# Nanobody variants against a DUF4177 domain-containing protein

The target is a DUF4177 domain-containing protein from Cyanophyceae: MYQWEYRTVKFYAQGSLDAGRINEIELEDILNELGARGWELVTILPGTRANGELFDFVAVLKREVNS

The starting nanobody, numbered sequentially along its chain, is: QVQLVESGGGLVQAGGSLRLSCAASGRTSRIYITGWYRQAPGKQRELVAAIRRSGSTDYGDFVKGRFTISRGNAKNTVYLQMNSLSVEDTAVYYCAAAGYDIYSPKENWEDLYLYWGQGTQVTVSS

The predicted pose of the binder on its target:
């Protein structure tokens, strides 16, 4: 029977136009490092402030629990 | 890739103080959270303190204001100031880091930190 362990981690969006963009190279590197430890990205949930501005992202990760 | 090296451990009398350092090298701009963890013989590894790039901190319950985590100016070094030490603080202290925030570093830390140091021994004599 396959069982899944879930974890969440948070990334913060940068503020201005240049600082508000997600650094995709850094994200790719982090996901590959997590993947090497068995973590699979399930989804990324965007977080917004009350004014609708992007603030952070929550990544939901899963890993198979071996019996 | 990031390398972490702890220093500042040693022997100290109860009631005394030590300052641990965690020096990071490599792609250190990727570090968002740095934590200190400790493990005494026969016990599970536990959070001592964590500091985020934002400056926000978390402490293990046993710290009770005795320890302070801080970041060096623009340097890639994180410090743990340990005061009022007791024999119960005897352990190997580890530095760990990740490129993202960890919501509950006290309970979900082991498999989410990407980088770990080798550990430094702290021994408190009565």
């Amino acid at each position: 029977m396959y069982q899944w362990e879930y974890r969440t981690v948070k990334f913060y969006a940068q503020g201005s136009l240049d600082a508000g963009r997600i650094n995709e190279i850094e994200l790719e590197d982090i996901l590959n490092e997590l993947g090497a430890r068995g973590w699979e990205l399930v989804t990324i949930l965007p977080g917004t402030r009350a004014n609708g501005e992007l603030f952070d992202f929550v990544a939901v990760l899963k890993r198979e629990v071996n019996s | 890739q990031v390398q972490l090296v702890e220093s500042g451990g040693g022997l100290v009398q109860a009631g005394g103080s030590l300052r641990l350092s965690c020096a990071a090298s490599g792609r250190t701009s990727r570090i968002y959270i740095t934590g200190w963890y400790r493990q005494a013989p026969g016990k599970q590894r536990e959070l001592v303190a964590a500091i985020r790039r934002s400056g926000s901190t978390d402490y293990g319950d046993f710290v009770k204001g005795r320890f302070t985590i801080s970041r060096g100016n623009a340097k890639n070094t994180v410090y743990l100031q340990m005061n009022s030490l007791s024999v119960e603080d005897t352990a190997v202290y580890y530095c760990a880091a990740a490129g993202y925030d960890i919501y509950s570093p006290k309970e979900n830390w082991e498999d989410l930190y990407l980088y770990w140091g080798q550990g430094t021994q702290v021994t408190v004599s009565s």

Every structure and outcome here is computed, so the comparisons rest on predicted interface scores rather than measured affinities.

## Side chains of CDR3 and CDR1

The first design changes leucine 112 to glutamate in the binder's CDR3. The starting nanobody has no reliable placement on the target, so its contacts are unknown. Predicted affinity decreases. The mutant's pose is also uncertain, though a charge may be unwelcome in place of this hydrophobic side chain.

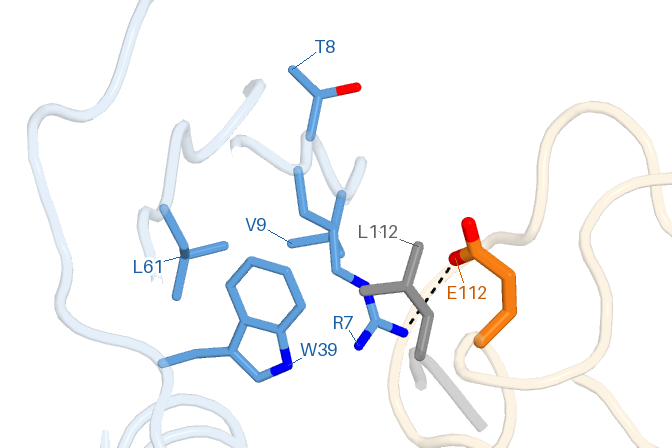
Leucine 112 to glutamate, with the old side chain gray, the new one orange, and target residues including Arg7, Val9 and Trp39 blue. Dashes in these pictures mark polar contacts in a single prediction; the description keeps to bonds found in a majority of the models.

Again from the start, two CDR3 mutations come together: tyrosine 100 to methionine and aspartate 111 to isoleucine. The result is a poorer predicted binder. It has no dependable pose, and neither mutation can be blamed alone.

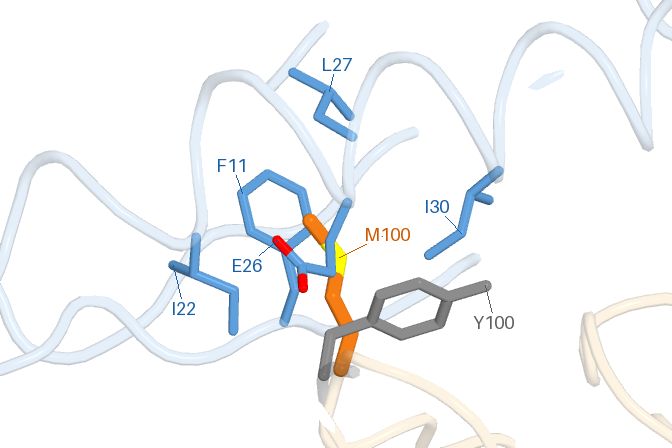
Tyrosine 100 to methionine near target Phe11, Ile22 and Ile30, with the old binder laid onto the new pose.

Changing tyrosine 103 to serine removes an aromatic ring from CDR3. The score stays about level, the placement remains unresolved, and the start is still the running best.

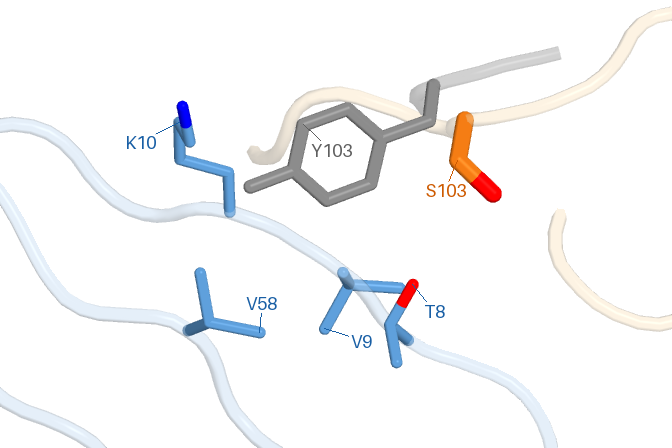
Tyrosine 103 to serine beside target Thr8, Val9 and Lys10.

In CDR1, tyrosine 32 to arginine trades a ring for a positive charge. Predicted affinity is essentially unchanged, with no trustworthy contacts to interpret, and the mutation is not kept.

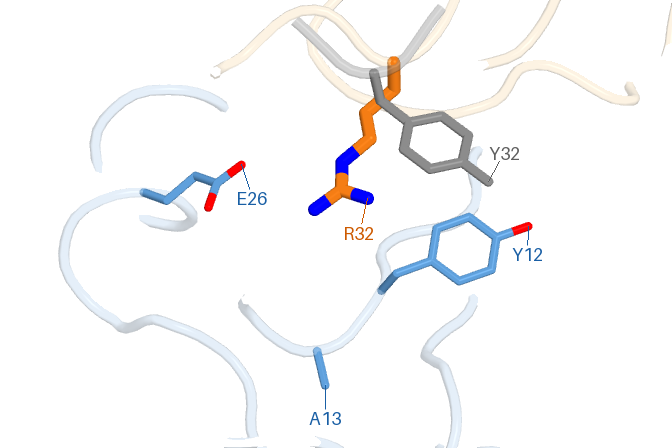
Tyrosine 32 to arginine with target Tyr12, Ala13 and Glu26.

The next design makes two charged residues aromatic: arginine 30 to phenylalanine in CDR1 and aspartate 111 to tyrosine in CDR3. It is inferior to the start by the score. Its pose is too uncertain to show why.

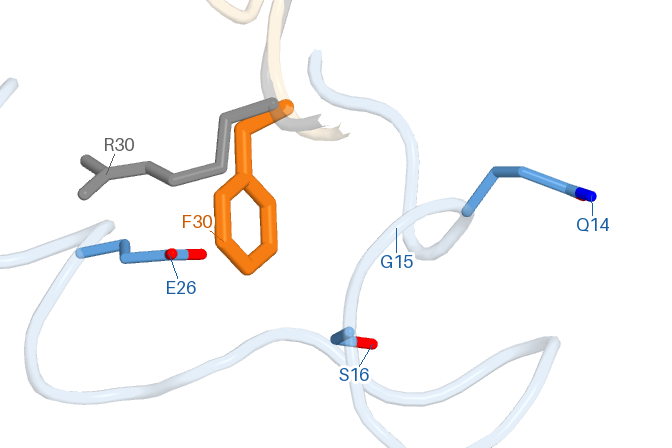
Arginine 30 to phenylalanine near target Gln14, Ser16 and Glu26, with the old binder laid onto the new pose.

## Along the target strand from Arg7 to Tyr12

Asparagine 108 to aspartate adds a negative charge to the starting CDR3 with little change in shape. The modelled interaction gets stronger, and this becomes the running best. A credible pose now appears, in which Asp108 rests against target Arg7 and hydrogen-bonds to it through the binder backbone. Attraction to the arginine may help in this setting, although no salt bridge joins them.

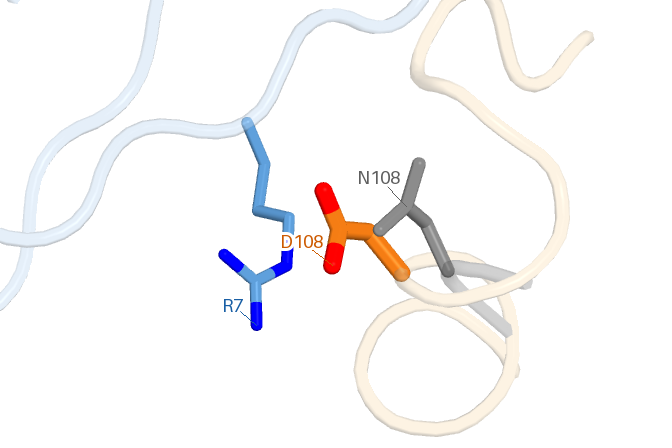
Asparagine 108 to aspartate beside target Arg7.

Aspartate 108 to glycine removes the side chain lying against target Arg7. Predicted affinity decreases, and the placement becomes uncertain again. Glycine can still form backbone hydrogen bonds, so lost packing or added flexibility is the likelier cause.

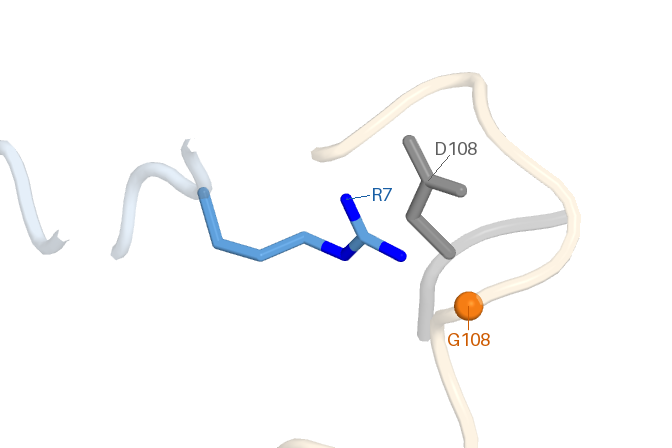
Aspartate 108 to glycine beside target Arg7.

Tyrosine 103 to methionine is next paired with aspartate 111 to glutamine. Binder Tyr103 touches target Thr8, Val9, Lys10 and Val58, while binder Asp111 forms salt bridges with target Arg7 and Arg63, close to the like-charged Glu5. This design is a poorer predicted binder. Met103 keeps the backbone hydrogen bond to target Thr8 but loses Val58, and Gln111 holds the arginines by hydrogen bonds. Losing those salt bridges may outweigh a new one between binder Asp108 and target Arg7, but the two mutations are not separated.

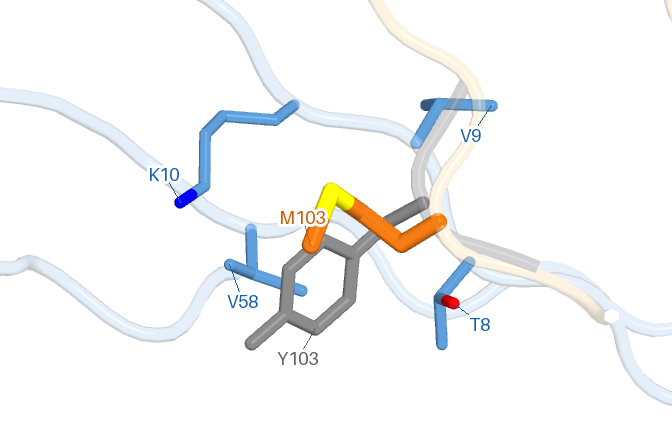
Tyrosine 103 to methionine with target Thr8, Val9, Lys10 and Val58.

Another pair is tyrosine 32 to glutamine in CDR1 and serine 104 to glycine in CDR3. Tyr32 leans on target Tyr12, and Ser104 hydrogen-bonds with target Thr8 through both backbone and side chain. Predicted affinity increases, and both mutations are carried forward.

Gln32 still touches target Tyr12 and adds hydrogen bonds to the backbone of target Ala19 and Gly20, whereas Gly104 makes no lasting contact. Binder Arg30 switches its salt bridge from target Asp29 to Glu26, and binder Asp108 gains one with target Arg7. A flexible amide suits exposed backbone, which may explain part of the gain, but this design alone cannot divide the credit.

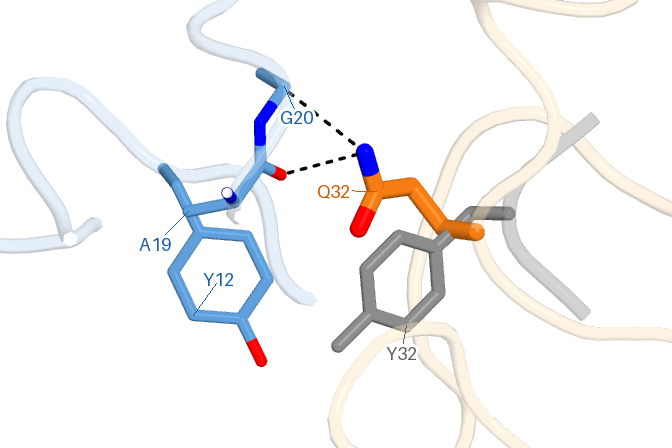
Tyrosine 32 to glutamine with target Tyr12, Ala19 and Gly20.

## The target helix and the strand beside it

Tyrosine 115 to lysine alters a CDR3 residue that lies against target Glu33 and hydrogen-bonds to it. The modelled interaction is about as strong as before, so tyrosine stays. Lys115 finds no consistent partner, suggesting that this contact with the helix contributes little.

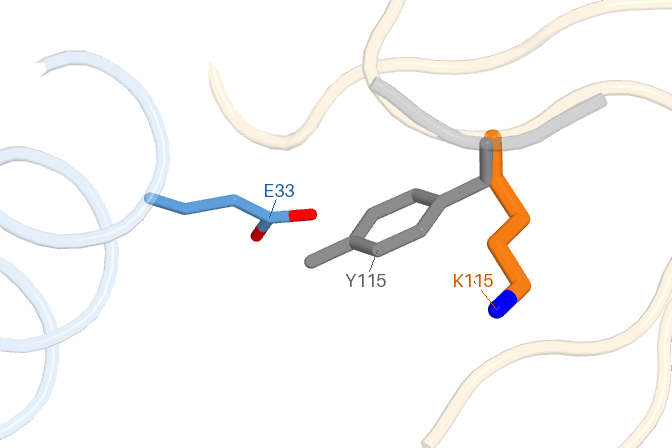
Tyrosine 115 to lysine near target Glu33.

Leucine 112 to tyrosine enlarges a CDR3 side chain nestled among target Arg7, Val9 and Trp39. Predicted affinity decreases sharply. Tyr112 loses the Trp39 contact, and the hydrogen bonds from binder Gln32 to target Ala19 and from binder Asp108 to target Arg7 disappear. The ring probably fits badly and shifts the binder. Since glutamate also fares poorly here, the site seems to prefer a medium-sized hydrophobic residue.

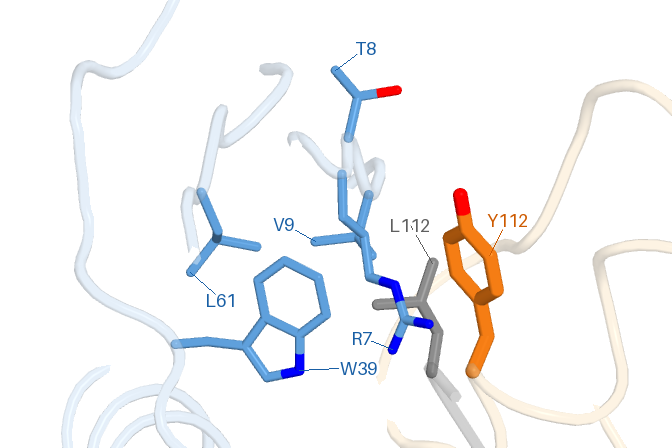
Leucine 112 to tyrosine among target Arg7, Val9, Trp39 and Leu61.

Tyrosine 100 to phenylalanine comes with leucine 114 to tryptophan, both in CDR3. Tyr100 covers a hydrophobic patch formed by target Val9 and Phe11 on the strand and Ile30 and Leu34 on the helix. Binder Leu114 meets target Glu33, Leu34 and Arg37. The design is far inferior by the score and can no longer be placed reliably. The missing hydroxyl, the bulk of tryptophan or both could be responsible.

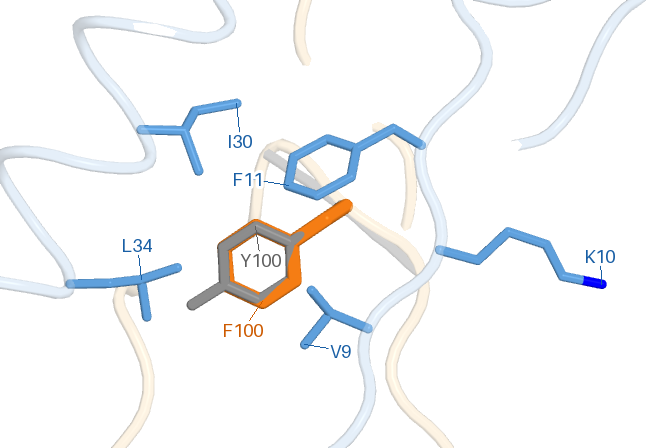
Tyrosine 100 to phenylalanine with target Val9, Phe11, Ile30 and Leu34.

Aspartate 108 to asparagine restores the starting residue at a position that now has a salt bridge to target Arg7. Predicted affinity hardly moves, and the running best keeps aspartate. Asn108 loses the salt bridge but retains the packing and backbone hydrogen bond. The charge thus seems dispensable here, perhaps because the mutations at binder positions 32 and 104 now help hold the pose.

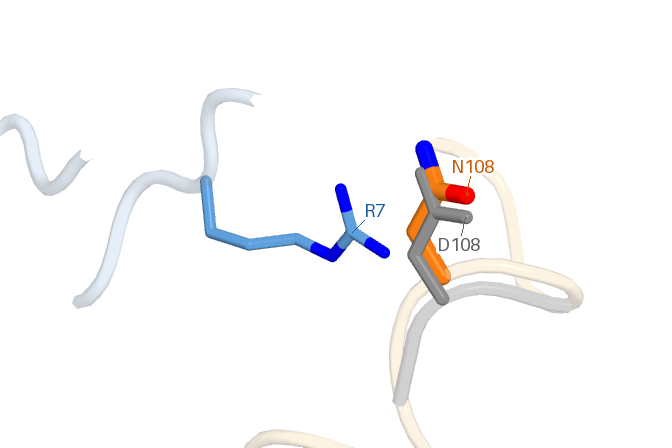
Aspartate 108 to asparagine beside target Arg7.

In CDR1, arginine 27 to lysine shortens a side chain that forms a salt bridge with target Asp29. The designs are comparable by the score, and arginine stays. Lys27 only grazes Asp29, but binder Arg30 takes up a salt bridge there, which may compensate.

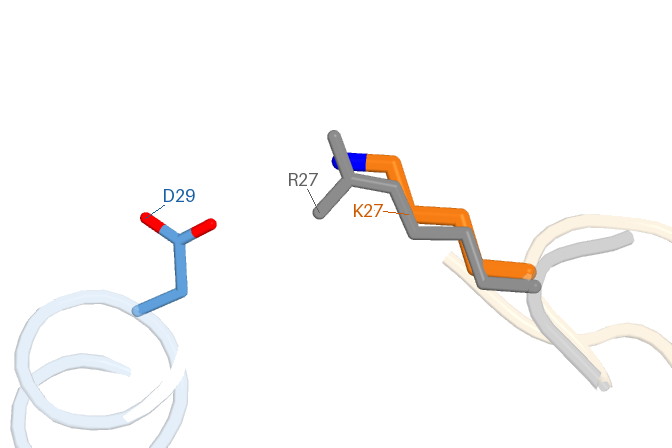
Arginine 27 to lysine near target Asp29.

Tyrosine 100 to leucine puts a smaller, branched side chain in place of the ring over target Val9, Phe11, Ile30 and Leu34. The modelled interaction gets much weaker, and no convincing pose remains. Hydrophobicity alone is apparently not enough, and the patch may need tyrosine's reach, flat face or hydroxyl. The paired designs with methionine or phenylalanine here are consistent with that reading.

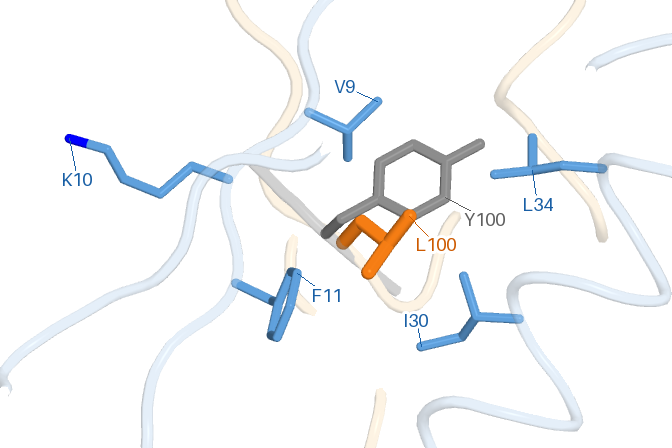
Tyrosine 100 to leucine with target Val9, Phe11, Ile30 and Leu34.

## Around target Arg37, Glu33 and Gly20

Tyrosine 113 to phenylalanine removes a hydroxyl from a CDR3 residue whose only contact is a hydrogen bond from its backbone to target Arg37. This is a better predicted binder and becomes the running best. Phe113 has no persistent contact with the target. Binder Arg30 also stops packing against target Glu26, and binder Asp108 loses its salt bridge, so the contacts do not explain the gain.

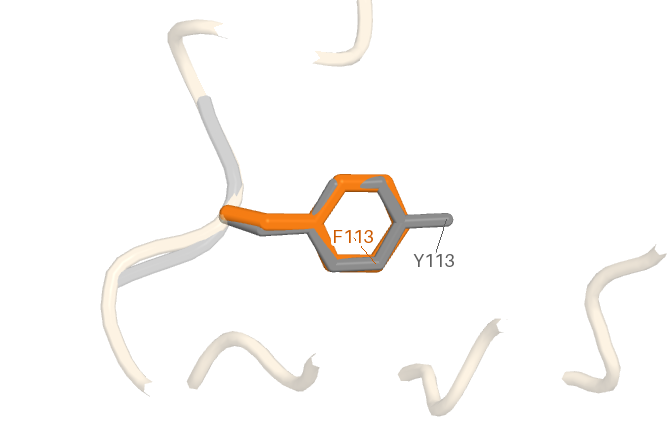
Tyrosine 113 to phenylalanine, with no target residue close enough to draw.

On this background, tyrosine 115 to lysine again replaces the ring that touches and hydrogen-bonds to target Glu33. Predicted affinity holds steady, and tyrosine is retained. This time Lys115 forms a salt bridge with Glu33. A similar outcome with and without that bridge suggests a tolerant position.

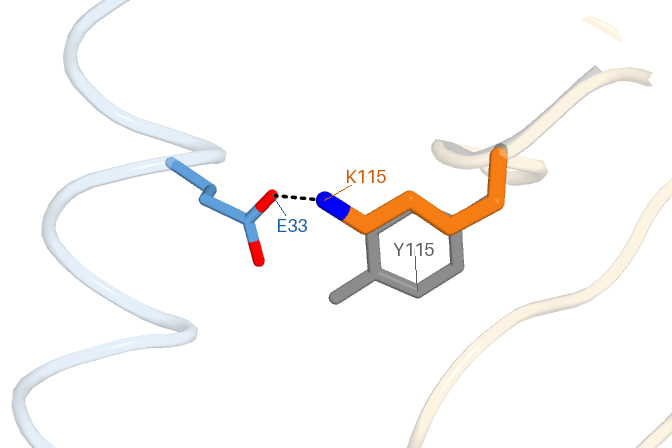
Tyrosine 115 to lysine beside target Glu33.

Glutamine 32 to tyrosine restores the original CDR1 ring where the amide touches target Gly20 and hydrogen-bonds to its backbone. The modelled interaction gets weaker. Tyr32 settles against target Tyr12 instead, and binder Arg53 in CDR2 loses its contacts with target Asp18 and Ala19. This single mutation shows that glutamine helps the score in its own right, probably by binding the target backbone and letting Arg53 sit close. The separate effect of binder Gly104 remains unknown.

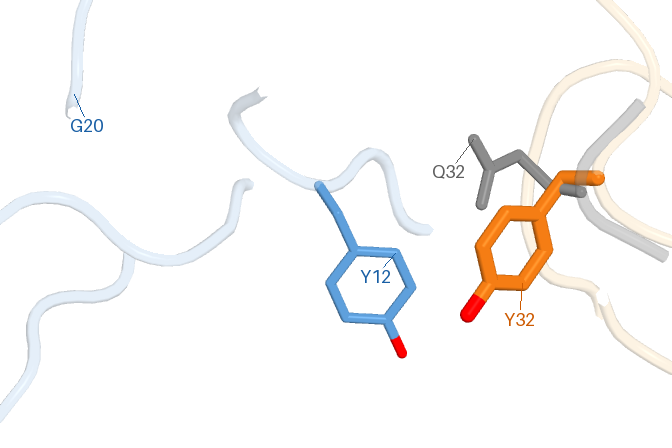
Glutamine 32 to tyrosine with target Tyr12 and Gly20.

## The whole interface

The best design overall carries tyrosine 32 to glutamine, serine 104 to glycine, asparagine 108 to aspartate and tyrosine 113 to phenylalanine. It is a far better predicted binder than the start, and its interface is modelled with moderate confidence.

Its sequence is: QVQLVESGGGLVQAGGSLRLSCAASGRTSRIQITGWYRQAPGKQRELVAAIRRSGSTDYGDFVKGRFTISRGNAKNTVYLQMNSLSVEDTAVYYCAAAGYDIYGPKEDWEDLFLYWGQGTQVTVSS

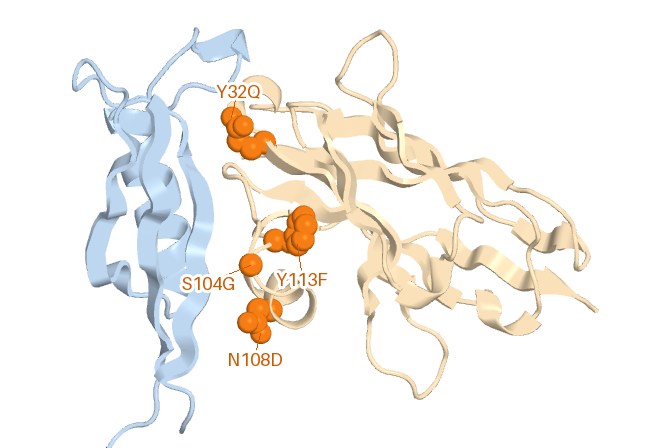
The final complex, with the target pale blue, the binder pale orange and the side chains that differ from the start as orange spheres.

The predictions favor a hydrophobic centre supplied by CDR3: tyrosine at binder position 100 over target Val9, Phe11, Ile30 and Leu34, and leucine at 112 against target Arg7 and Val9. Leucine at 114 on the target helix and aspartate at 111 between target Arg7 and Arg63 also look worth keeping, although they are only ever changed alongside another residue.

Around that centre, the predictions favor glutamine at binder position 32 to meet the target backbone at Gly20, and aspartate at 108 against target Arg7, with asparagine comparable once Gln32 and Gly104 are present. Phenylalanine is preferred at 113 for no evident structural reason, while 27 and 115 tolerate lysine. The predictions argue against leucine at 100, glutamate or tyrosine at 112, glycine at 108 and a return to tyrosine at 32.